A glutamate on a loop of the target, a Streptomyces PaaX-like C-terminal domain-containing protein, marks this site: two serines of the starting nanobody hydrogen-bond to it. A second target loop offers aromatic rings and prolines. All structures and outcomes here are computed, not measured.

Target: MVRYLRFFFEAGVDTPLWPEDMDSEYGYPCDLERLPISPALRAELARLSTWYQSSIDWEYPPNPSPWTGLEQQLFKEQAHTALESLRDELGAEWKVRDESLL

Starting nanobody: QVQLQESGGGLVQAGGSLRLSCAASGRSLRRYDMGWFRQAPGKEREFVAAVFSSGINTYNADSVKGRFTISRDNAKNTVSLQMNSLKPEDTAVYYCAAWRLDVVLGETEVYWGQGTQVTVSS

Predicted complex (target, then binder):
């Protein structure tokens, strides 16, 4: 049986990993300790989520991101690397849909 | 194109409550953050509250924290603002907005409603 996850970053949320359903046994968003992934990858996903929060102008959220073009590119590259590591660690029993739009 | 229509504004006494609603049409906003902004005469438009795309997280401006509650219903494509303990300083035109940050381009796609008047009397 293949299990599905969604990958996207959200304002105010400390992980980019989400189940398909809100009543998932893995949590909404996912509790990363319930997934078969390494502590190093859990830490990396948390780091990226924290970094993502700085992309938002918290005084006026619809404003353009305060990130520079370099910061945008670096975040995109590191998020894609983390997604590939996630797919590798989870293996064939899992499918991760990239909804991050990066 | 997305069109936003506010409703629920009006005149209310201080200490009272109002519920604003914003209906969106044109397409689904499930990937958009939504929120409320307000503009009093002679002042710049200011942020009031946001509910982010998943619906689990909200963020309120300090001036309304504890008094206003934002919520969204993606099935009905609506966002609402419950305003309690209203003060004369809350008098303003309230605007609904939907926005989506494009992190790759560093740009934000934003849609605005036409506004609804809220007047809080002493």

Numbering is sequential along each chain, with no antibody scheme, making that glutamate E10. Every swap is in the binder, and each mutant is compared with the parent sequence, the best design so far.

## Mutant 1

Problem: How would you describe the predicted impact of S54D on binding?

Solution: Strongly negative, most likely. In the parent sequence, S54 of CDR2 hydrogen-bonds to target E10 through both backbone and side chain, and rests against target W18. The mutant has no reliable modelled placement, but aspartate plausibly repels the glutamate.

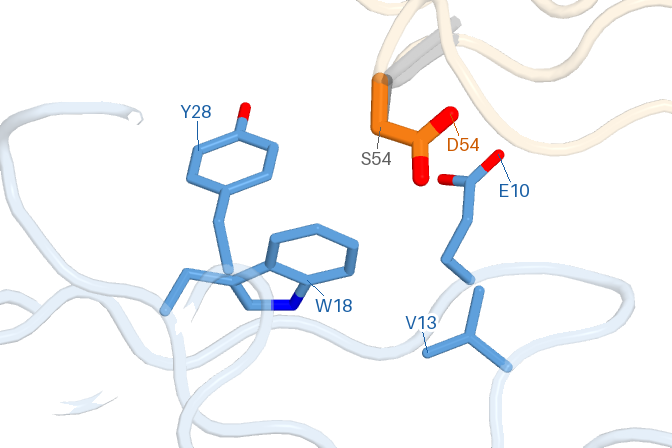
S54D beside target E10 and W18, with the old side chain gray, the new one orange and target residues blue. Each close-up shows one of several predicted models, with close polar atoms joined by dashes; the discussion ignores those that don't recur across predictions.

## Mutant 2

Problem: If you try S54Y+V104S, what outcome for binding would you anticipate?

Solution: A predicted decline. Tyrosine keeps the backbone bond to target E10 and lies against target F8 and E10, but gives up serine's side-chain bond and its contact with target W18. In CDR3, S104 only grazes target L102, against which valine packs. Either swap could be responsible.

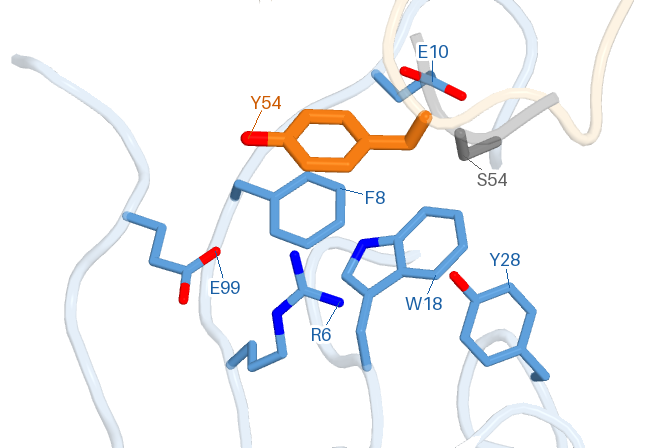
S54Y among target F8, E10 and W18.

## Mutant 3

Problem: Say we engineer N57W+L101N into the binder. Gain, loss, or no real change in predicted binding?

Solution: No real change. In CDR2, tryptophan still covers target G12 but drops asparagine's hydrogen bonds to the target backbone at A11 and G12. In CDR3, N101 trades packing on target S55 and S65 for a bond to the backbone of target P61. Binder V103 also leaves target L102, and binder T108 leaves target P62. The new bond may offset some losses, but neither swap is kept.

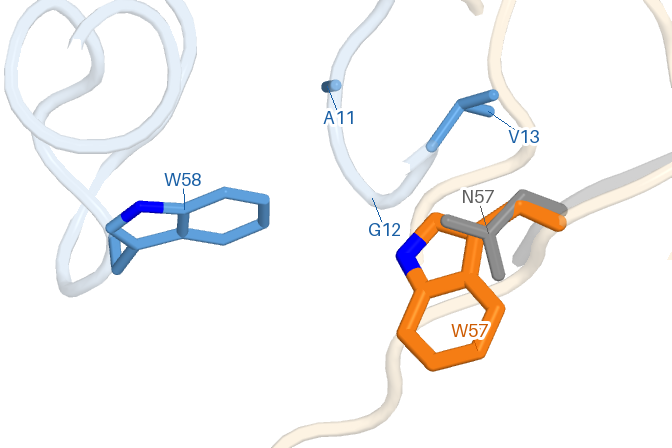
N57W next to target A11 and G12.

## Mutant 4

Problem: Could you tell me whether W99Y+T108Q+V110G improves the modelled affinity?

Solution: No, modelled affinity drops sharply. All three original CDR3 residues lie against target P62. W99 also covers target P61, and T108 bonds to the target backbone at P62 and N63. No dependable complex emerges for the mutant. Shrinking one side chain, lengthening another and removing a third probably spoils the fit around the prolines.

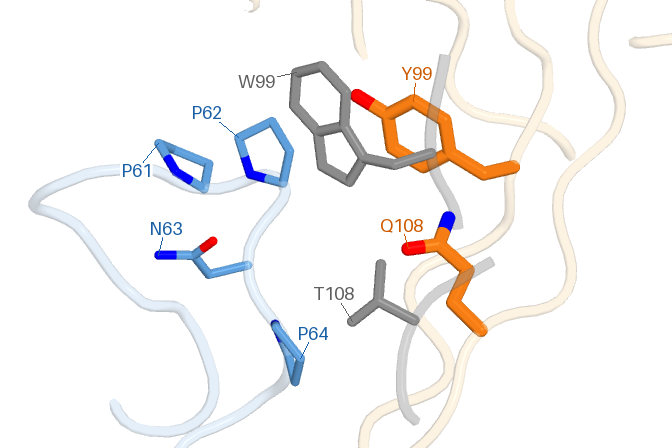
T108Q and W99Y near target P61, P62 and N63.

## Mutant 5

Problem: Is S54V+T108R+V110G expected to be affinity-enhancing or affinity-reducing?

Solution: Expected to be greatly reducing. The mutant cannot be placed with confidence, so any explanation rests on the old contacts. Valine lacks the hydroxyl that S54 offers target E10, while bulky arginine and bare glycine replace two side chains that fit against target P62. Both patches may suffer.

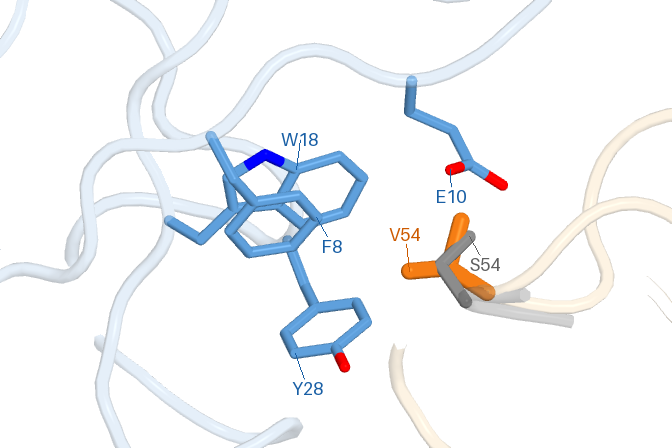
S54V beside target E10, W18 and Y28.

## Mutant 6

Problem: Is R30S+R31E+L101I likely to strengthen binding?

Solution: No, it is predicted to weaken it. In CDR1, R30S removes a positive charge near target R6, which sounds helpful, yet neither S30 nor E31 finds a lasting contact. In CDR3, isoleucine loses leucine's packing on target S55 and S65 and merely brushes target P61 and N63. Binder V103 also slips off target L102. The lost packing may outweigh any relief from repulsion.

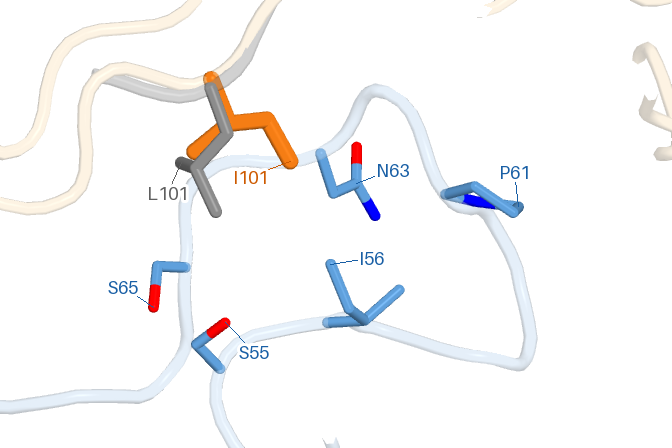
L101I among target S55, P61, N63 and S65.

## Mutant 7

Problem: How would you describe the predicted impact of V104T on binding?

Solution: Positive, most likely, and V104T enters the parent sequence. Valine at this CDR3 position packs against target L102, whereas threonine only skims target Q72, K76, L101 and L102. These contacts do not explain the gain, though a hydroxyl on a valine-sized side chain may suit the partly polar surroundings.

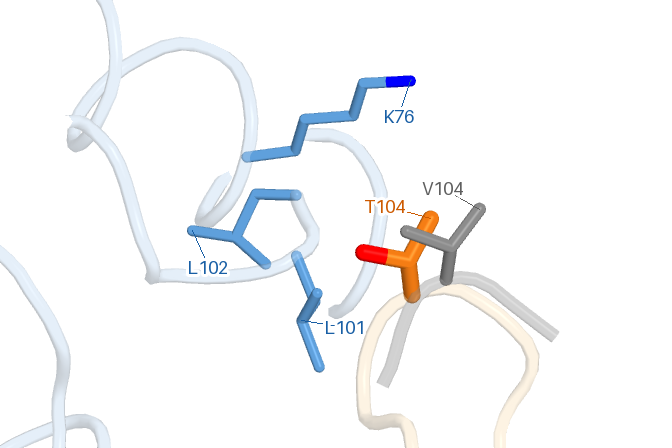
V104T near target K76, L101 and L102.

## Mutant 8

Problem: If you try N57S+V103P, what outcome for binding would you anticipate?

Solution: A predicted improvement, and both swaps are carried forward. The smaller S57 still bonds to the backbone of target A11 and sits against target G12. In CDR3, proline gives up valine's packing on target Y52, W67 and L102 for a light touch on target Q72. Proline may steady the binder's loop, but the contacts show no obvious gain and neither swap can be credited alone.

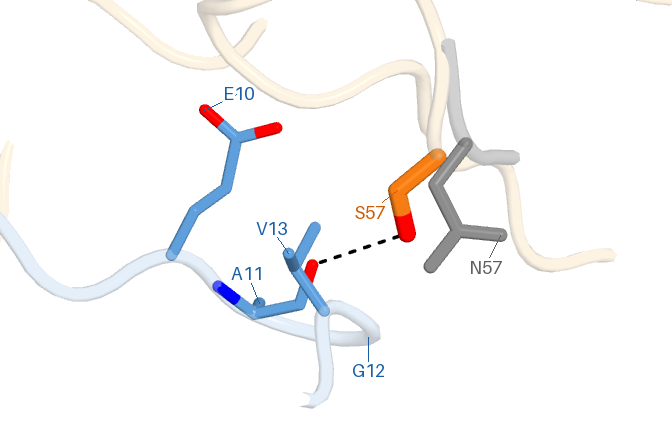
N57S alongside target A11 and G12.

## Mutant 9

Problem: Say we introduce G55K+S57A+L101F. Gain, loss, or no real change in computed binding?

Solution: A large loss, with no trustworthy bound arrangement. Lysine puts a long side chain where CDR2 has a glycine just reaching target E10, and alanine removes the hydroxyl that bonds to target A11. Phenylalanine enlarges a CDR3 residue lying against target S65. Crowding, the missing bond or both could be at fault.

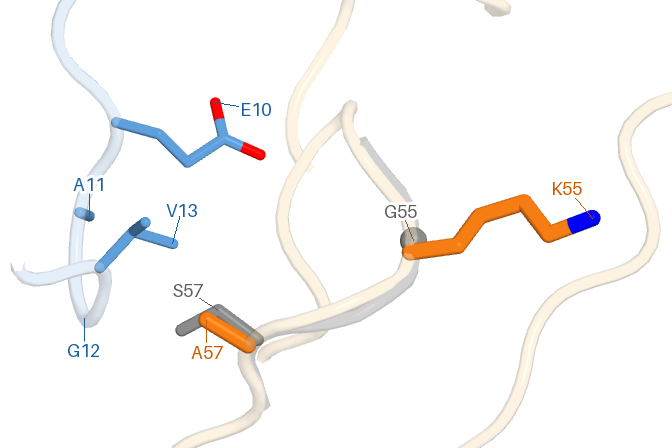
S57A and G55K by target E10, A11 and G12.

## Mutant 10

Problem: Can you tell whether S54G+P103V+T104V improves the predicted affinity?

Solution: No, predicted affinity drops. G54 makes backbone bonds to target E10 and Y28, but has no side chain for E10 or W18. The restored valines gain contacts: V103 with target W67 and Q72, V104 with target L102. That packing does not rescue a mutant which both removes the serine and undoes the favorable V104T.

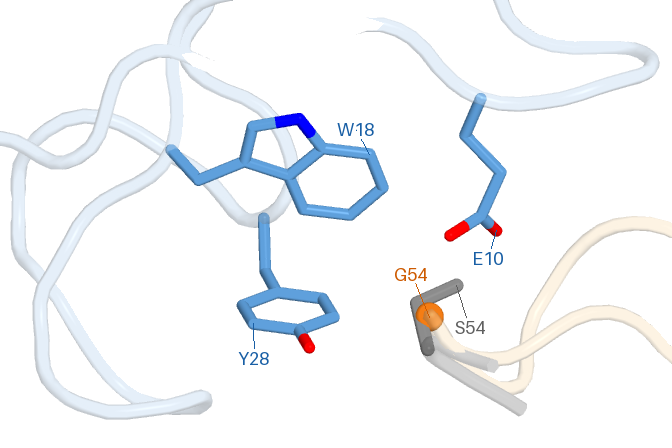
S54G with target E10, W18 and Y28.

## Mutant 11

Problem: Is F52G+I56N+Y59N expected to enhance or reduce affinity?

Solution: Expected to reduce it greatly. In CDR2, F52 spreads across target E10, A11 and W58, while glycine hardly reaches E10. N56 retains target W18 and Y28 but loses P29, and N59 still meets target W58. New contacts from binder R31, S54 and R100 do not compensate. This aromatic stretch of the target probably needs more nonpolar surface than glycine and asparagine supply.

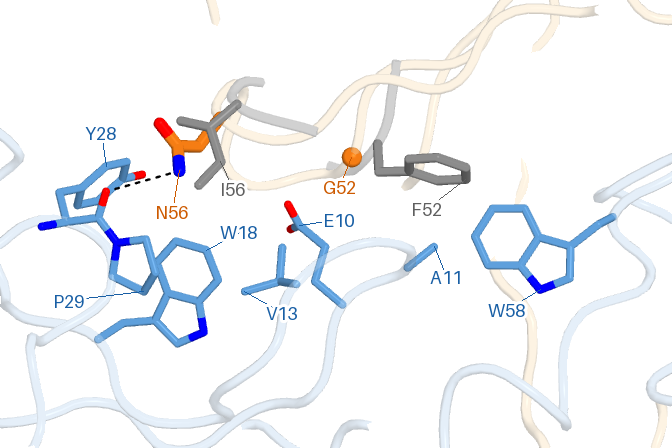
I56N and F52G among target E10, W18, Y28, P29 and W58.

## Mutant 12

Problem: Is I56V+D102N+L105R likely to strengthen binding?

Solution: Yes, according to the prediction, and all three join the parent sequence. V56 preserves isoleucine's packing against target W18, Y28 and P29. In CDR3, neither N102 nor R105 holds a contact, and leucine's faint touch on target Q72 disappears. The contacts leave the gain unexplained, although a more positive binder may suit this acidic target.

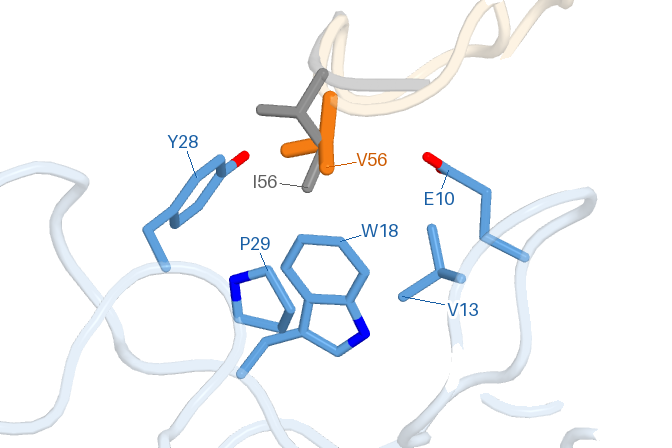
I56V beside target W18, Y28 and P29.

## Mutant 13

Problem: How would you describe the predicted impact of M34L+S53Q+R100L on binding?

Solution: Negligible, most likely, so the parent sequence stands. Binder positions 34 in CDR1 and 100 in CDR3 make no stable target contact before or after. In CDR2, Q53 bonds to target E10 through its backbone where serine uses its side chain, and binder T104 settles against target Q72. The exchange appears roughly even.

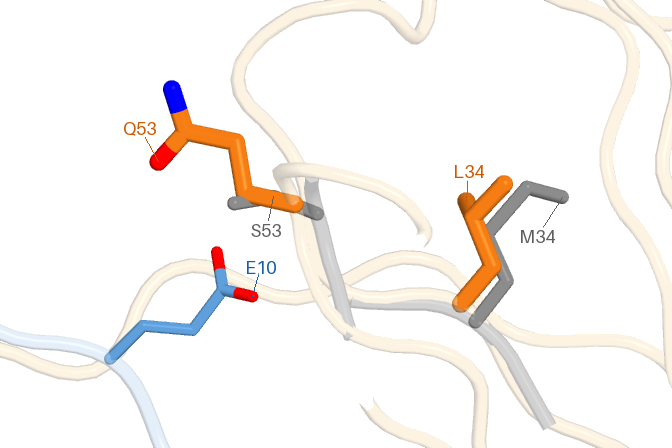
S53Q and M34L, shown with target E10.

## Mutant 14

Problem: If you try L29I, what would you anticipate for binding?

Solution: Essentially no change is predicted, and the swap is dropped. Neither leucine nor isoleucine at this CDR1 position holds on to the target, so moving a methyl branch probably leaves the interface alone.

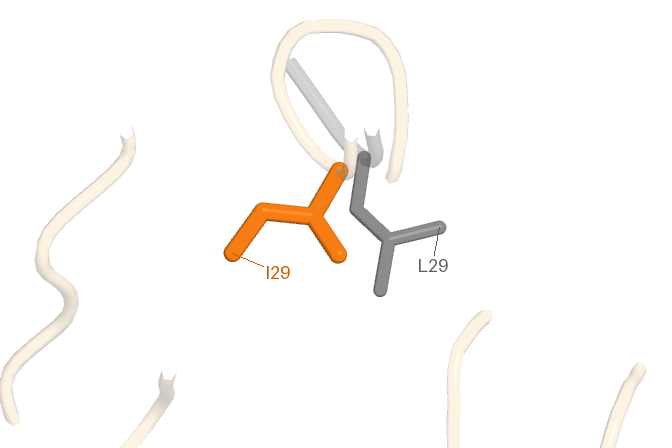
L29I, with no target residue near enough to draw.

## Mutant 15

Problem: Say we build R31L+G55S+V56M. Gain, loss, or no real change in predicted binding?

Solution: A large loss. S55 gains hydrogen bonds to target E10 and contact with target W18, but M56 abandons target W18, Y28 and P29, and binder S57 loses target A11 and G12. L31 drops a glancing contact with target E99. Binder S54 and W112 newly meet target F8 and Y60, respectively. The larger CDR2 side chains seem to shift the loop out of its seat.

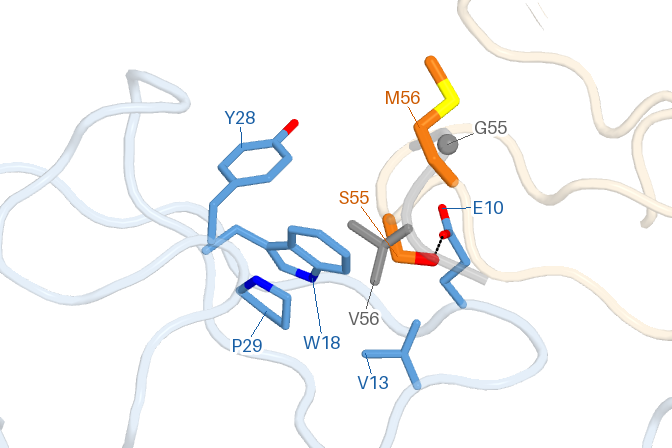
V56M and G55S near target E10, W18, Y28 and P29.

## Mutant 16

Problem: Could you say whether M34L alone improves the computed affinity?

Solution: No, computed affinity is steady, and methionine stays. Both side chains are hydrophobic and neither engages the target from this CDR1 position, consistent with mutant 13.

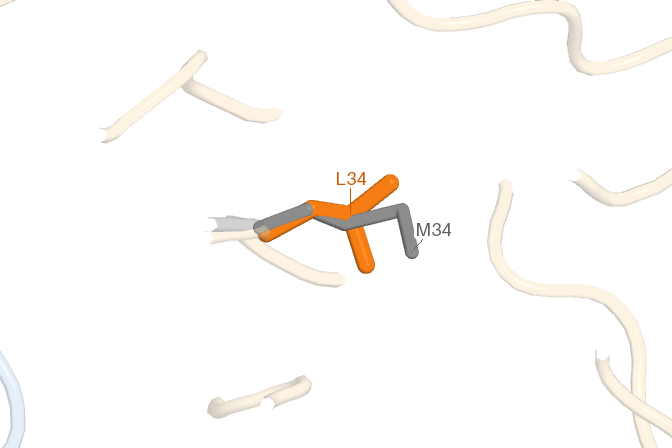
M34L, with no target residue within drawing distance.

## What the target wants

The best design is mutant 12, carrying I56V+N57S+D102N+V103P+V104T+L105R relative to the start. It is predicted to bind far better than the starting nanobody, with a confidently modelled interface.

Final sequence: QVQLQESGGGLVQAGGSLRLSCAASGRSLRRYDMGWFRQAPGKEREFVAAVFSSGVSTYNADSVKGRFTISRDNAKNTVSLQMNSLKPEDTAVYYCAAWRLNPTRGETEVYWGQGTQVTVSS

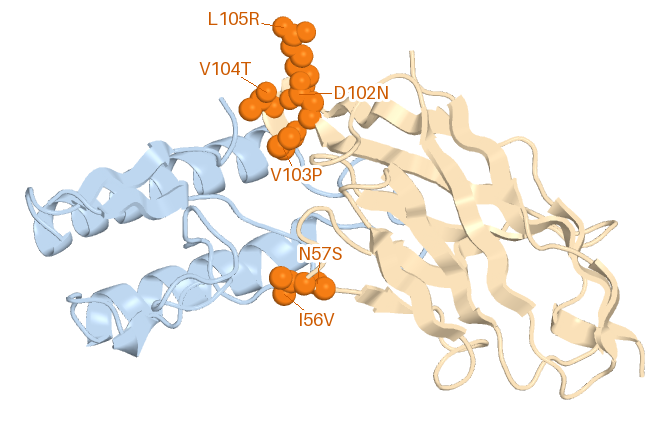
The whole final complex, target pale blue and binder pale orange, with side chains that differ from the start as orange spheres.

The predictions favor a compact CDR2. Binder S53 and S54 hydrogen-bond to target E10, position 55 stays glycine, and S57 bonds to the target backbone at A11 and G12. A branched nonpolar residue such as V56 fits target W18, Y28 and P29, while aromatic F52 and Y59 cover target W58.

The target's Y60, P61 and P62 take hydrophobic partners: framework F37 and F47, which go untested, and CDR3 W99 and V110. Elsewhere in CDR3, the predictions favor threonine at 104 and, alongside S57, proline at 103. In the final model, T104 rests on target L102 and the P103 backbone bonds to target Q72.

The predictions disfavor aspartate at binder position 54, and every other mutant replacing that serine also fares worse. They likewise argue against enlarging G55, stripping CDR2 of its aromatic rings or dismantling the packing around target P62, though these lessons come from combined swaps.